# Nanobody interface replacements against a MaoC-like domain-containing protein

The target was a MaoC-like domain-containing protein from Bacillales.

Target sequence: MMKKFITAEAIRQYAAASQDLSAIHLDEDAAAEVGFKRPIAHGMYLMGLAQSLYLAEHRAQWITQYELKFHQPIEVDNVVIFDFVEDDCAVKVILTTEAGDVIASGAFSVKEV

Starting nanobody, numbered sequentially along the chain: DVQLVESGGGLVQAGGSLRLSCAASGFTISDYNVYWGRQAPGKGREWVSGILVEYGYPAYASSVKGRFTISRDNAKNTLYLQMNNLKPEDTALYYCARSDGGFSLRGASYWGQGTQVTVSS

Predicted complex (target, then binder):
Amino acid sequence: MMKKFITAEAIRQYAAASQDLSAIHLDEDAAAEVGFKRPIAHGMYLMGLAQSLYLAEHRAQWITQYELKFHQPIEVDNVVIFDFVEDDCAVKVILTTEAGDVIASGAFSVKEV
Amino acid sequence: DVQLVESGGGLVQAGGSLRLSCAASGFTISDYNVYWGRQAPGKGREWVSGILVEYGYPAYASSVKGRFTISRDNAKNTLYLQMNNLKPEDTALYYCARSDGGFSLRGASYWGQGTQVTVSS
């Protein structure tokens, strides 16, 4: 179990790097128009962060297949909990809010380098 | 050609329900941000509800949250809006839209002609 605070700053940096500059990720008023209190994180940011967190603890491994299904967004300046459950060459991954709501779930396959 | 055709509007008394449909053609509805907007007489457009493609997640404007439910049927390429507990202030021309640039009114590239919803007191 790993916790990460997803900052508005990190999302702005990701938006610039990825060139996904959609207002829902960056603009408080655009987010409010569609019913959120704050801008929301990019799904691809969370997907990449999960991969990075796992591999930081498994330096002799690489990811060969990766699928993540998103269930709900997370607003910036919130904590996301990352849970990894290893079963042979498969790793089940679940992202939740501190309240226990599932943000995303999926799995990736790993190989030793 | 991209087309969006709304149906299911009508006259209903306050507290009633309606279900709107938006048949899409010329594109696959599940590949895009799609939403319902509305325009009341003499007012600007208002974003109502949409499905955020990145998350497959339904979102709602605060004025309709808890009363309206958006859904889609990918096999029929159709977007739906179930509207419950309708109020006179819900009276508007309801249209569906496809957004190419975002999940807000500013990102809409295509929209239908709309279907009229009139809620009497």
């Amino acid at each position: 179990m790993m916790k990460k605070f997803i900052t508005a700053e990190a999302i702005r940096q990701y938006a610039a790097a990825s060139q996904d500059l959609s207002a829902i990720h960056l603009d408080e008023d655009a987010a409010a128009e569609v019913g959120f209190k704050r801008p929301i994180a990019h799904g691809m940011y969370l997907m990449g962060l999960a991969q990075s967190l796992y591999l930081a603890e498994h330096r002799a491994q690489w990811i060969t297949q990766y699928e993540l299904k998103f269930h709900q967004p997370i607003e910036v300046d919130n904590v996301v909990i990352f849970d990894f459950v290893e079963d042979d060459c498969a790793v089940k991954v679940i992202l939740t809010t501190e309240a226990g709501d599932v943000i995303a779930s999926g799995a990736f396959s790993v190989k030793e380098v | 050609d991209v087309q969006l055709v709304e149906s299911g509007g009508g006259l209903v008394q306050a507290g009633g329900s309606l279900r709107l449909s938006c048949a899409a053609s010329g594109f696959t509805i599940s590949d895009y941000n799609v939403y319902w907007g509305r325009q009341a007489p003499g007012k600007g457009r208002e974003w109502v509800s949409g499905i955020l493609v990145e998350y497959g997640y339904p979102a709602y404007a605060s004025s309709v949250k808890g009363r309206f439910t958006i859904s889609r049927d990918n096999a029929k390429n159709t977007l739906y809006l179930q509207m419950n507990n309708l109020k006179p202030e819900d009276t508007a021309l309801y249209y569906c839209a496809r957004s190419d640039g975002g999940f807000s009114l500013r990102g809409a590239s295509y929209w239908g002609q709309g279907t009229q919803v009139t809620v009497s007191s």

All structures and binding effects described here were computed rather than measured, and experiments might show something different.

## CDR2 and the target surface around G43 and F70

Round 1 combined Y55H in the binder's CDR2 with G101N in its CDR3, and computed binding went down sharply. Y55 had hydrogen-bonded to the backbone of target A41 and G43 and rested against target F70, Q72 and P73, whereas G101 had made no lasting contact. The variant could not be placed reliably on the target. A smaller, more polar histidine may have filled the tyrosine's site poorly, but the two replacements were not tested separately. The starting design remained the reference, meaning the best design so far, on which each new variant was built and against which it was judged.

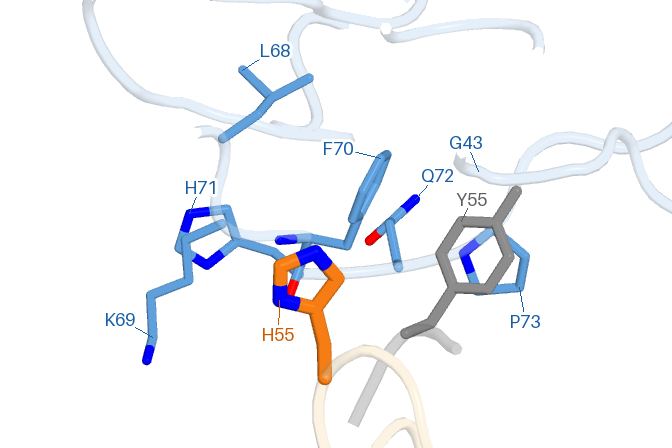
Y55H laid onto the earlier design's pose near target G43, F70, Q72 and P73, with the old side chain gray, the new one orange and target residues blue. Here and below, any dashes link polar atoms that lie close in one sampled model; the discussion ignores those that don't recur across predictions.

In round 2, G56N in CDR2 raised computed binding. The glycine had no persistent contact, while the asparagine grazed target F70, and the neighboring binder Y55 gained packing against target I40. Asparagine restricts the backbone more than glycine does, so the benefit may have come from settling the loop more than from the light new contact. This variant became the reference.

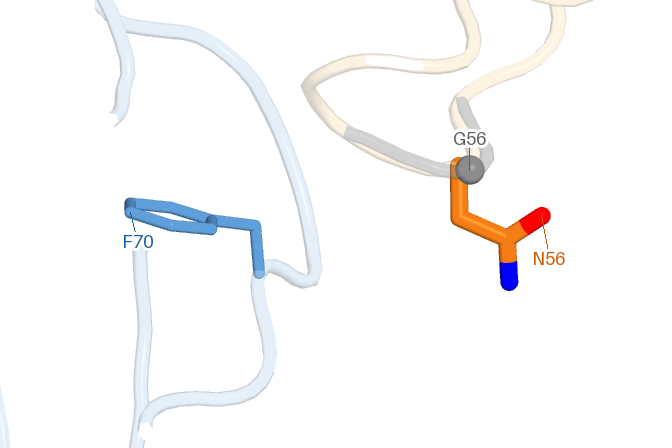
G56N beside target F70.

Round 3 paired E54A in CDR2 with G102S in CDR3, and computed binding fell steeply. Despite lying near the like charge of target D20, E54 had hydrogen-bonded to target H25 and the G43 backbone and packed against target H42 and G43. Alanine only brushed target F70, and binder Y55 lost its packing on target G43. At binder position 102, a faint contact with target S22 disappeared. Losing the glutamate's reach and hydrogen bonds seemed the likelier cause, although the serine could have contributed.

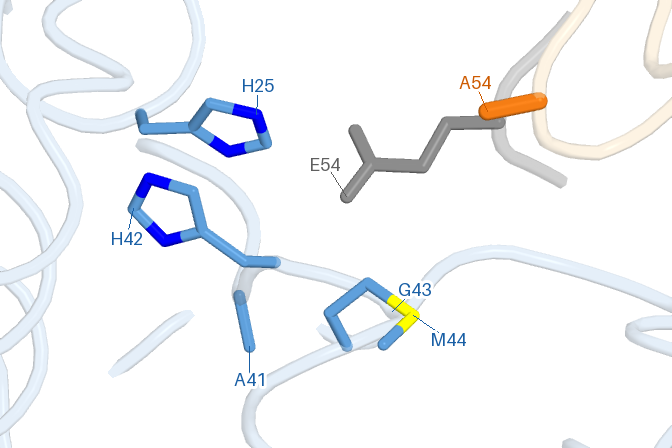
E54A with target H25, A41, H42, G43 and M44.

With Y55W alone in round 4, computed binding went down. The tryptophan still lay against target G43, F70, Q72 and P73 and also reached target I103, but it gave up the contact with target I40 and the hydrogen bond to the A41 backbone. Binder E54 also lost its hydrogen bond to target H25. The larger ring probably could not sit in the site without disturbing the fit of the loop.

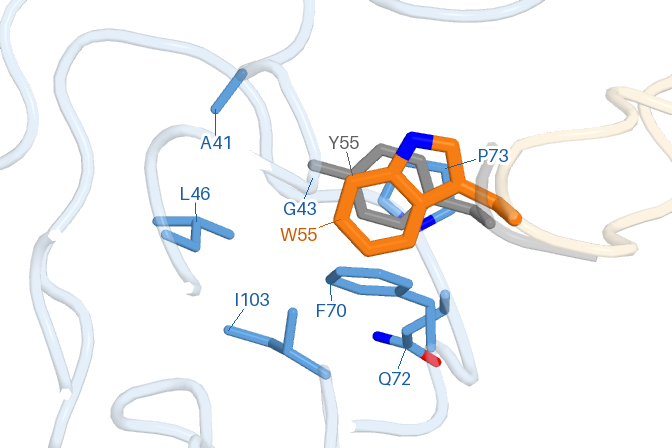
Y55W among target G43, F70, Q72, P73 and I103.

Round 5 introduced Y55S and Y57L, which brought a large drop in computed binding. Together the two binder tyrosines had covered target Q72 and P73, with Y57 also lying against target F36. No dependable arrangement of the complex emerged for the variant. Removing both rings plausibly took away too much packing surface, though the share of each was unknown.

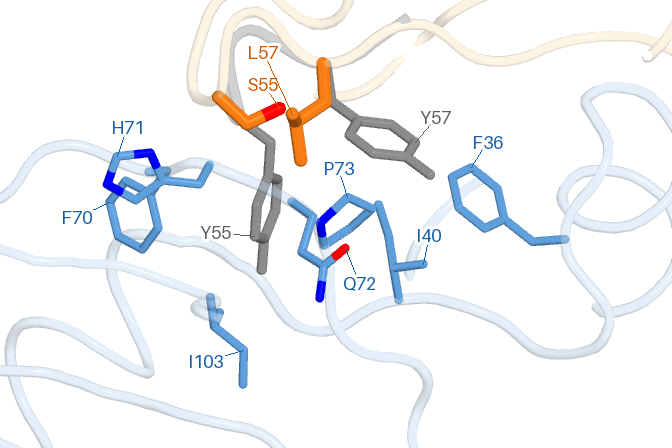
Y55S and Y57L laid onto the earlier design's pose, with target F36, I40, F70, Q72 and P73.

## CDR2 and the CDR3 contact with target D27

Y55W returned in round 6 alongside R106D, and computed binding declined. Binder R106 had formed a salt bridge with target D27; aspartate, shorter and of the same charge as D27, found no steady partner. W55 made the same contacts as in round 4. Binder L52 gained packing on target F36, while binder E54 lost its hydrogen bond to target H25 and its packing on target G43. Because Y55W had been unfavorable alone, the cost of the charge reversal could not be established.

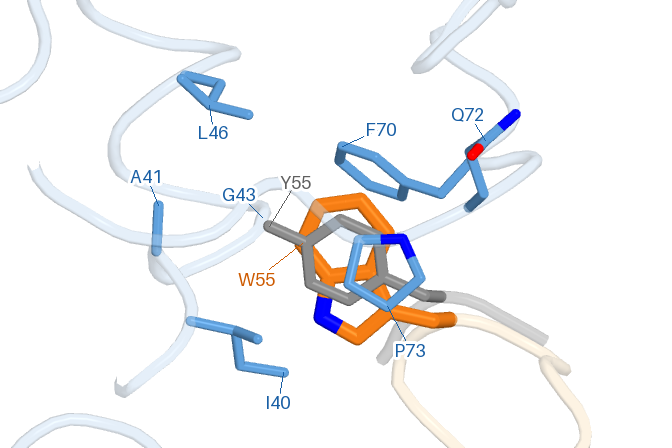
Y55W with target I40, G43, F70, Q72 and P73.

In round 7, Y55T with R106K sent computed binding far down. The variant's position on the target was too uncertain for new contacts to be assigned. Lysine preserved the positive charge that had paired with target D27, whereas the short, branched threonine could hardly span the surface covered by tyrosine. That chemistry pointed to binder position 55, without ruling out an effect of the lysine.

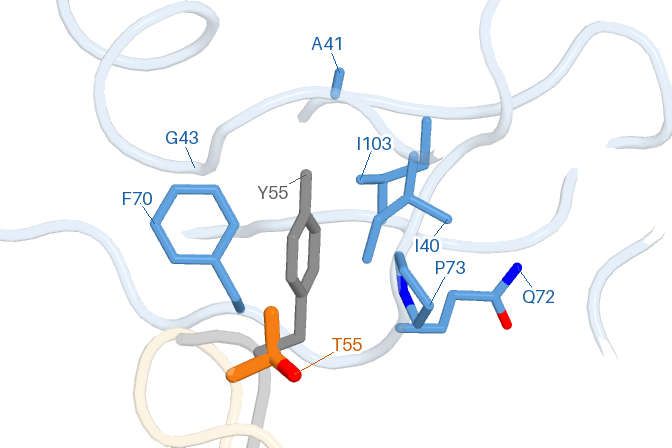
Y55T near target I40, A41, G43, F70, Q72 and P73.

Round 8 tested Y57Q with R106V, and computed binding again went down by a wide margin. The prediction gave no trustworthy binding geometry. A flexible, polar glutamine was presumably a poor substitute for the ring on target F36, Q72 and P73, and valine could not form a salt bridge with target D27. Either loss, or both, could have mattered.

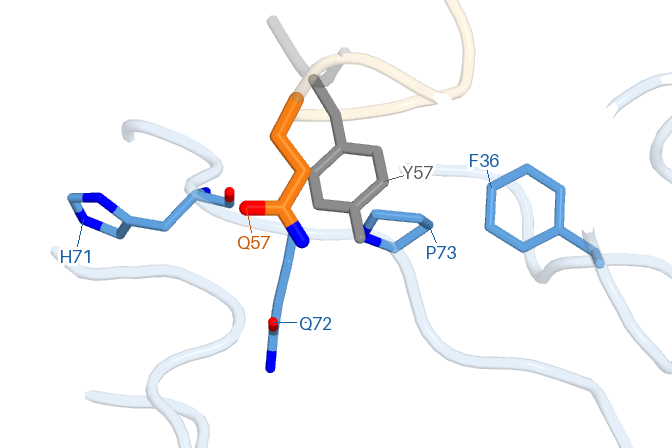
Y57Q laid onto the earlier design's pose beside target F36, H71, Q72 and P73.

The single replacement E54Y in round 9 lowered computed binding greatly. It removed the negative charge near target D20, but the variant had no well-defined placement. A bulky, rigid ring probably did not fit where the glutamate had approached target H25, H42 and G43. The G56N design was still the reference.

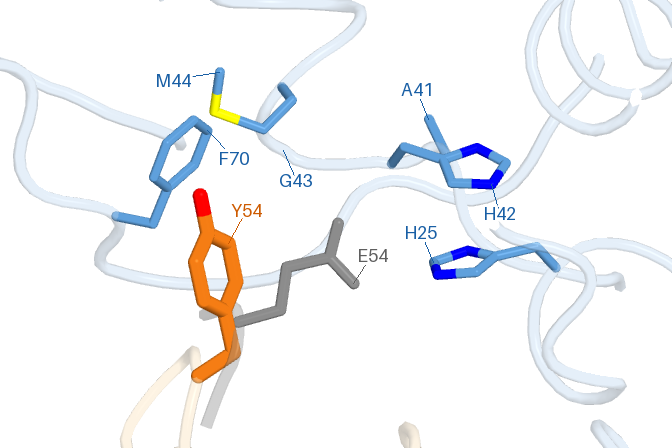
E54Y with target H25, H42, G43, M44 and F70.

Round 10 joined Y55I to R106F, and computed binding dropped heavily. Here too, the complex was too uncertain to interpret. Isoleucine is hydrophobic but lacks the flat face that Y55 had presented around target F70 and P73, and phenylalanine offers no charge to target D27. The result was consistent with a need for a ring at binder position 55 but did not isolate it.

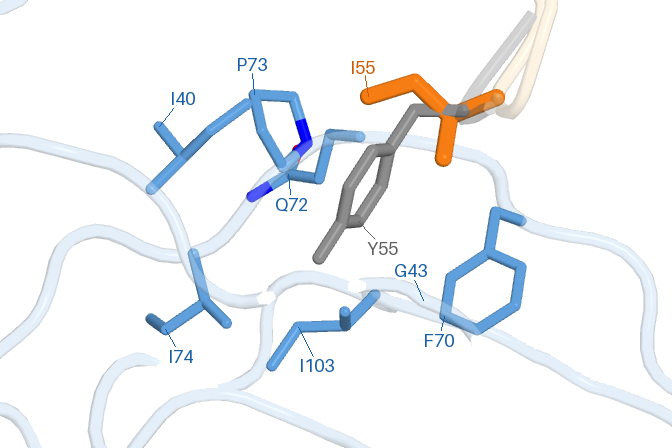
Y55I among target I40, G43, F70, Q72 and P73.

## CDR3 beside target E33

When R106V was made alone in round 11, computed binding went down. The salt bridge to target D27 disappeared, and the valine settled against target E33, while binder L105 lost its own packing there. Binder L52 gained a contact with target F36. The rearranged packing apparently did not make up for the lost charge pair, and R106 was retained.

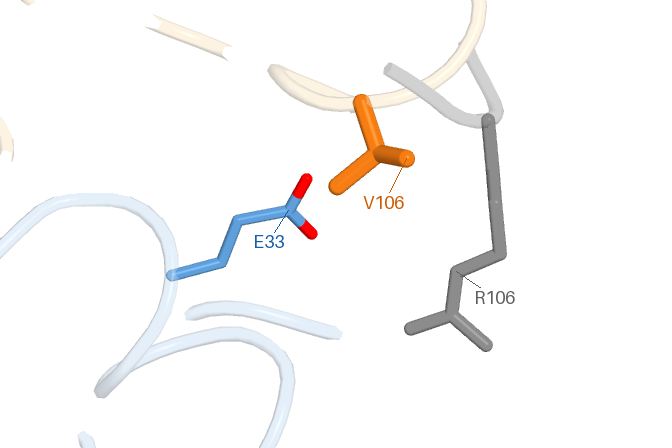
R106V near target E33, with the old binder laid onto the new pose.

L105N in round 12 left computed binding essentially unchanged. The leucine had packed against target E33, which the asparagine only skimmed. This suggested that a hydrophobic contact with that charged residue contributed little. The replacement was not carried forward.

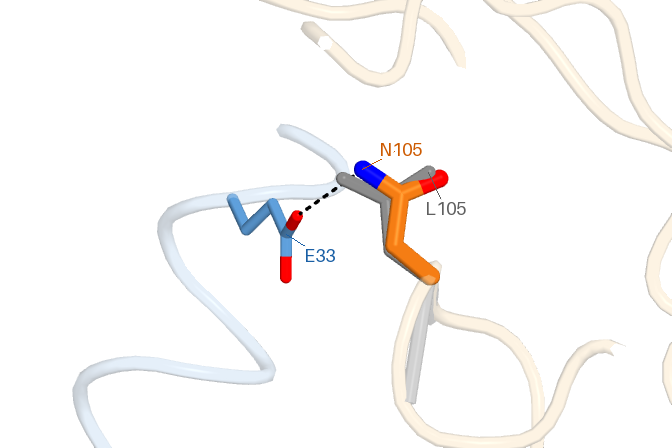
L105N beside target E33.

## CDR2, CDR3 and the surface around target I24 and F36

Round 13 combined Y55F with F103I, and computed binding went up. Without the hydroxyl, binder F55 made no hydrogen bond to the target A41 backbone, yet it kept the packing on target I40, G43, F70, Q72 and P73. Binder F103 had rested on target I24 and V34, whereas the isoleucine made only glancing contact with I24. Binder L52 gained packing on target F36. Binder E54 was no longer close to the like charge of target D20, and it lost its hydrogen bond to target H25 and its packing on H42.

The hydrogen bonds to target A41 and H25 therefore appeared dispensable in this setting. Preserved ring packing, the added L52 contact and reduced repulsion may together have outweighed the losses, but neither replacement could be credited alone. Both entered the reference alongside G56N.

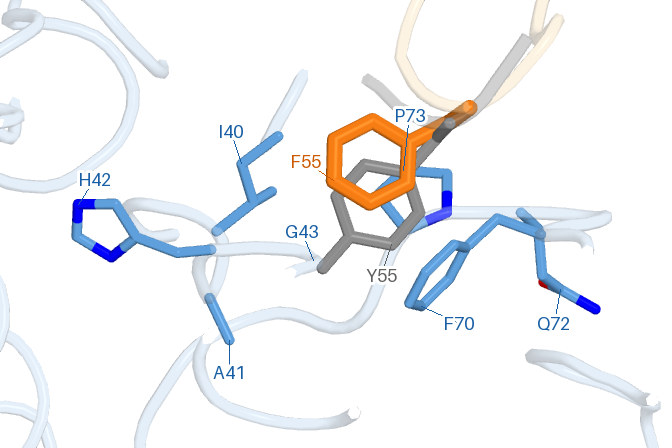
Y55F with target I40, A41, G43, F70, Q72 and P73.

In round 14, L52F in CDR2 drove computed binding down sharply. The leucine had packed against target I24 and F36; phenylalanine kept these contacts and added target V34. The contacts did not explain the loss, although crowding by the larger ring was one possibility. L52 was retained.

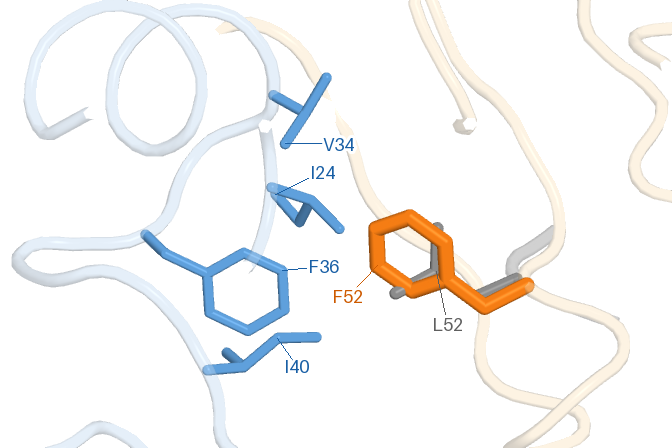
L52F among target I24, V34, F36 and I40.

With G107D in CDR3, round 15 saw computed binding rise. Neither glycine nor aspartate touched the target consistently, so direct contacts offered no explanation. An effect on the shape or flexibility of CDR3 was possible but unconfirmed. The replacement was added to the reference.

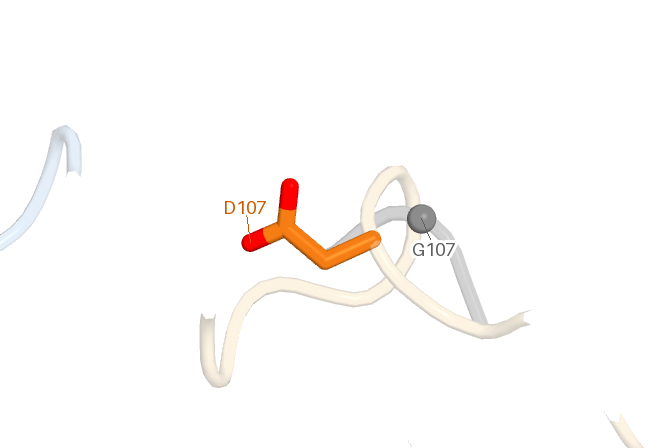
G107D, with no target residue close enough to be drawn.

Round 16 made the single replacement Y57N, and computed binding went far down. The tyrosine had covered target F36, Q72 and P73, of which asparagine reached only P73. Binder F55 also lost its packing on target Q72. The ring at position 57 thus seemed both to supply contact surface and to support the nearby phenylalanine, and Y57 was kept.

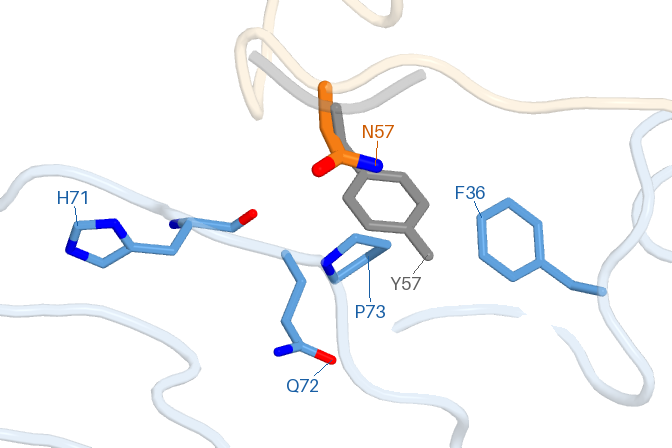
Y57N beside target F36, H71, Q72 and P73.

## The whole interface

The best design overall was the reference from round 15, carrying G56N, Y55F, F103I and G107D. Its computed binding was far above that of the starting nanobody, and its interface was predicted with confidence.

Final sequence: DVQLVESGGGLVQAGGSLRLSCAASGFTISDYNVYWGRQAPGKGREWVSGILVEFNYPAYASSVKGRFTISRDNAKNTLYLQMNNLKPEDTALYYCARSDGGISLRDASYWGQGTQVTVSS

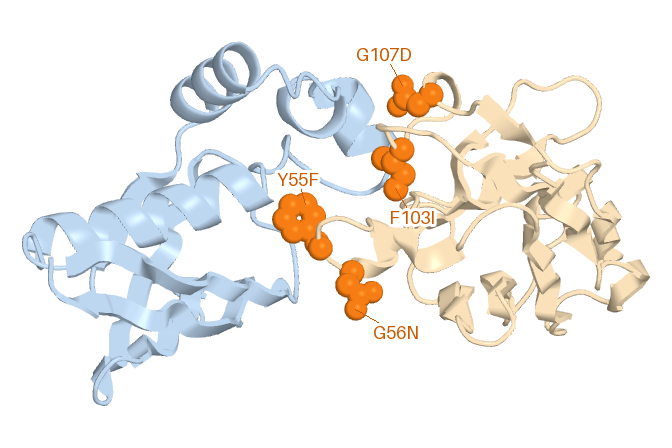
The whole final complex, with the target pale blue, the binder pale orange and the side chains that differ from the start as orange spheres.

CDR2 carried most of the modelled interface. The predictions favored a six-membered aromatic ring at binder position 55, lying against target I40, G43, F70, Q72 and P73, and a tyrosine at position 57 over target F36, Q72 and P73. They also favored glutamate at position 54, hydrogen-bonded to the target G43 backbone, and leucine at position 52 against target I24 and F36. The binder's framework residue W47 packed on target E33 and V34 but was never varied.

Around this core, the predictions favored binder N56 and D107, and preferred arginine to valine at position 106, although its salt bridge was not among the final design's contacts. Position 105 tolerated asparagine, and position 103 accepted isoleucine together with Y55F. They argued against greater bulk at binder positions 52, 54 and 55 and against a short polar side chain at 57. Every variant with a smaller side chain than phenylalanine at 55, or with alanine at 54, also had much lower computed binding, though each carried a second replacement.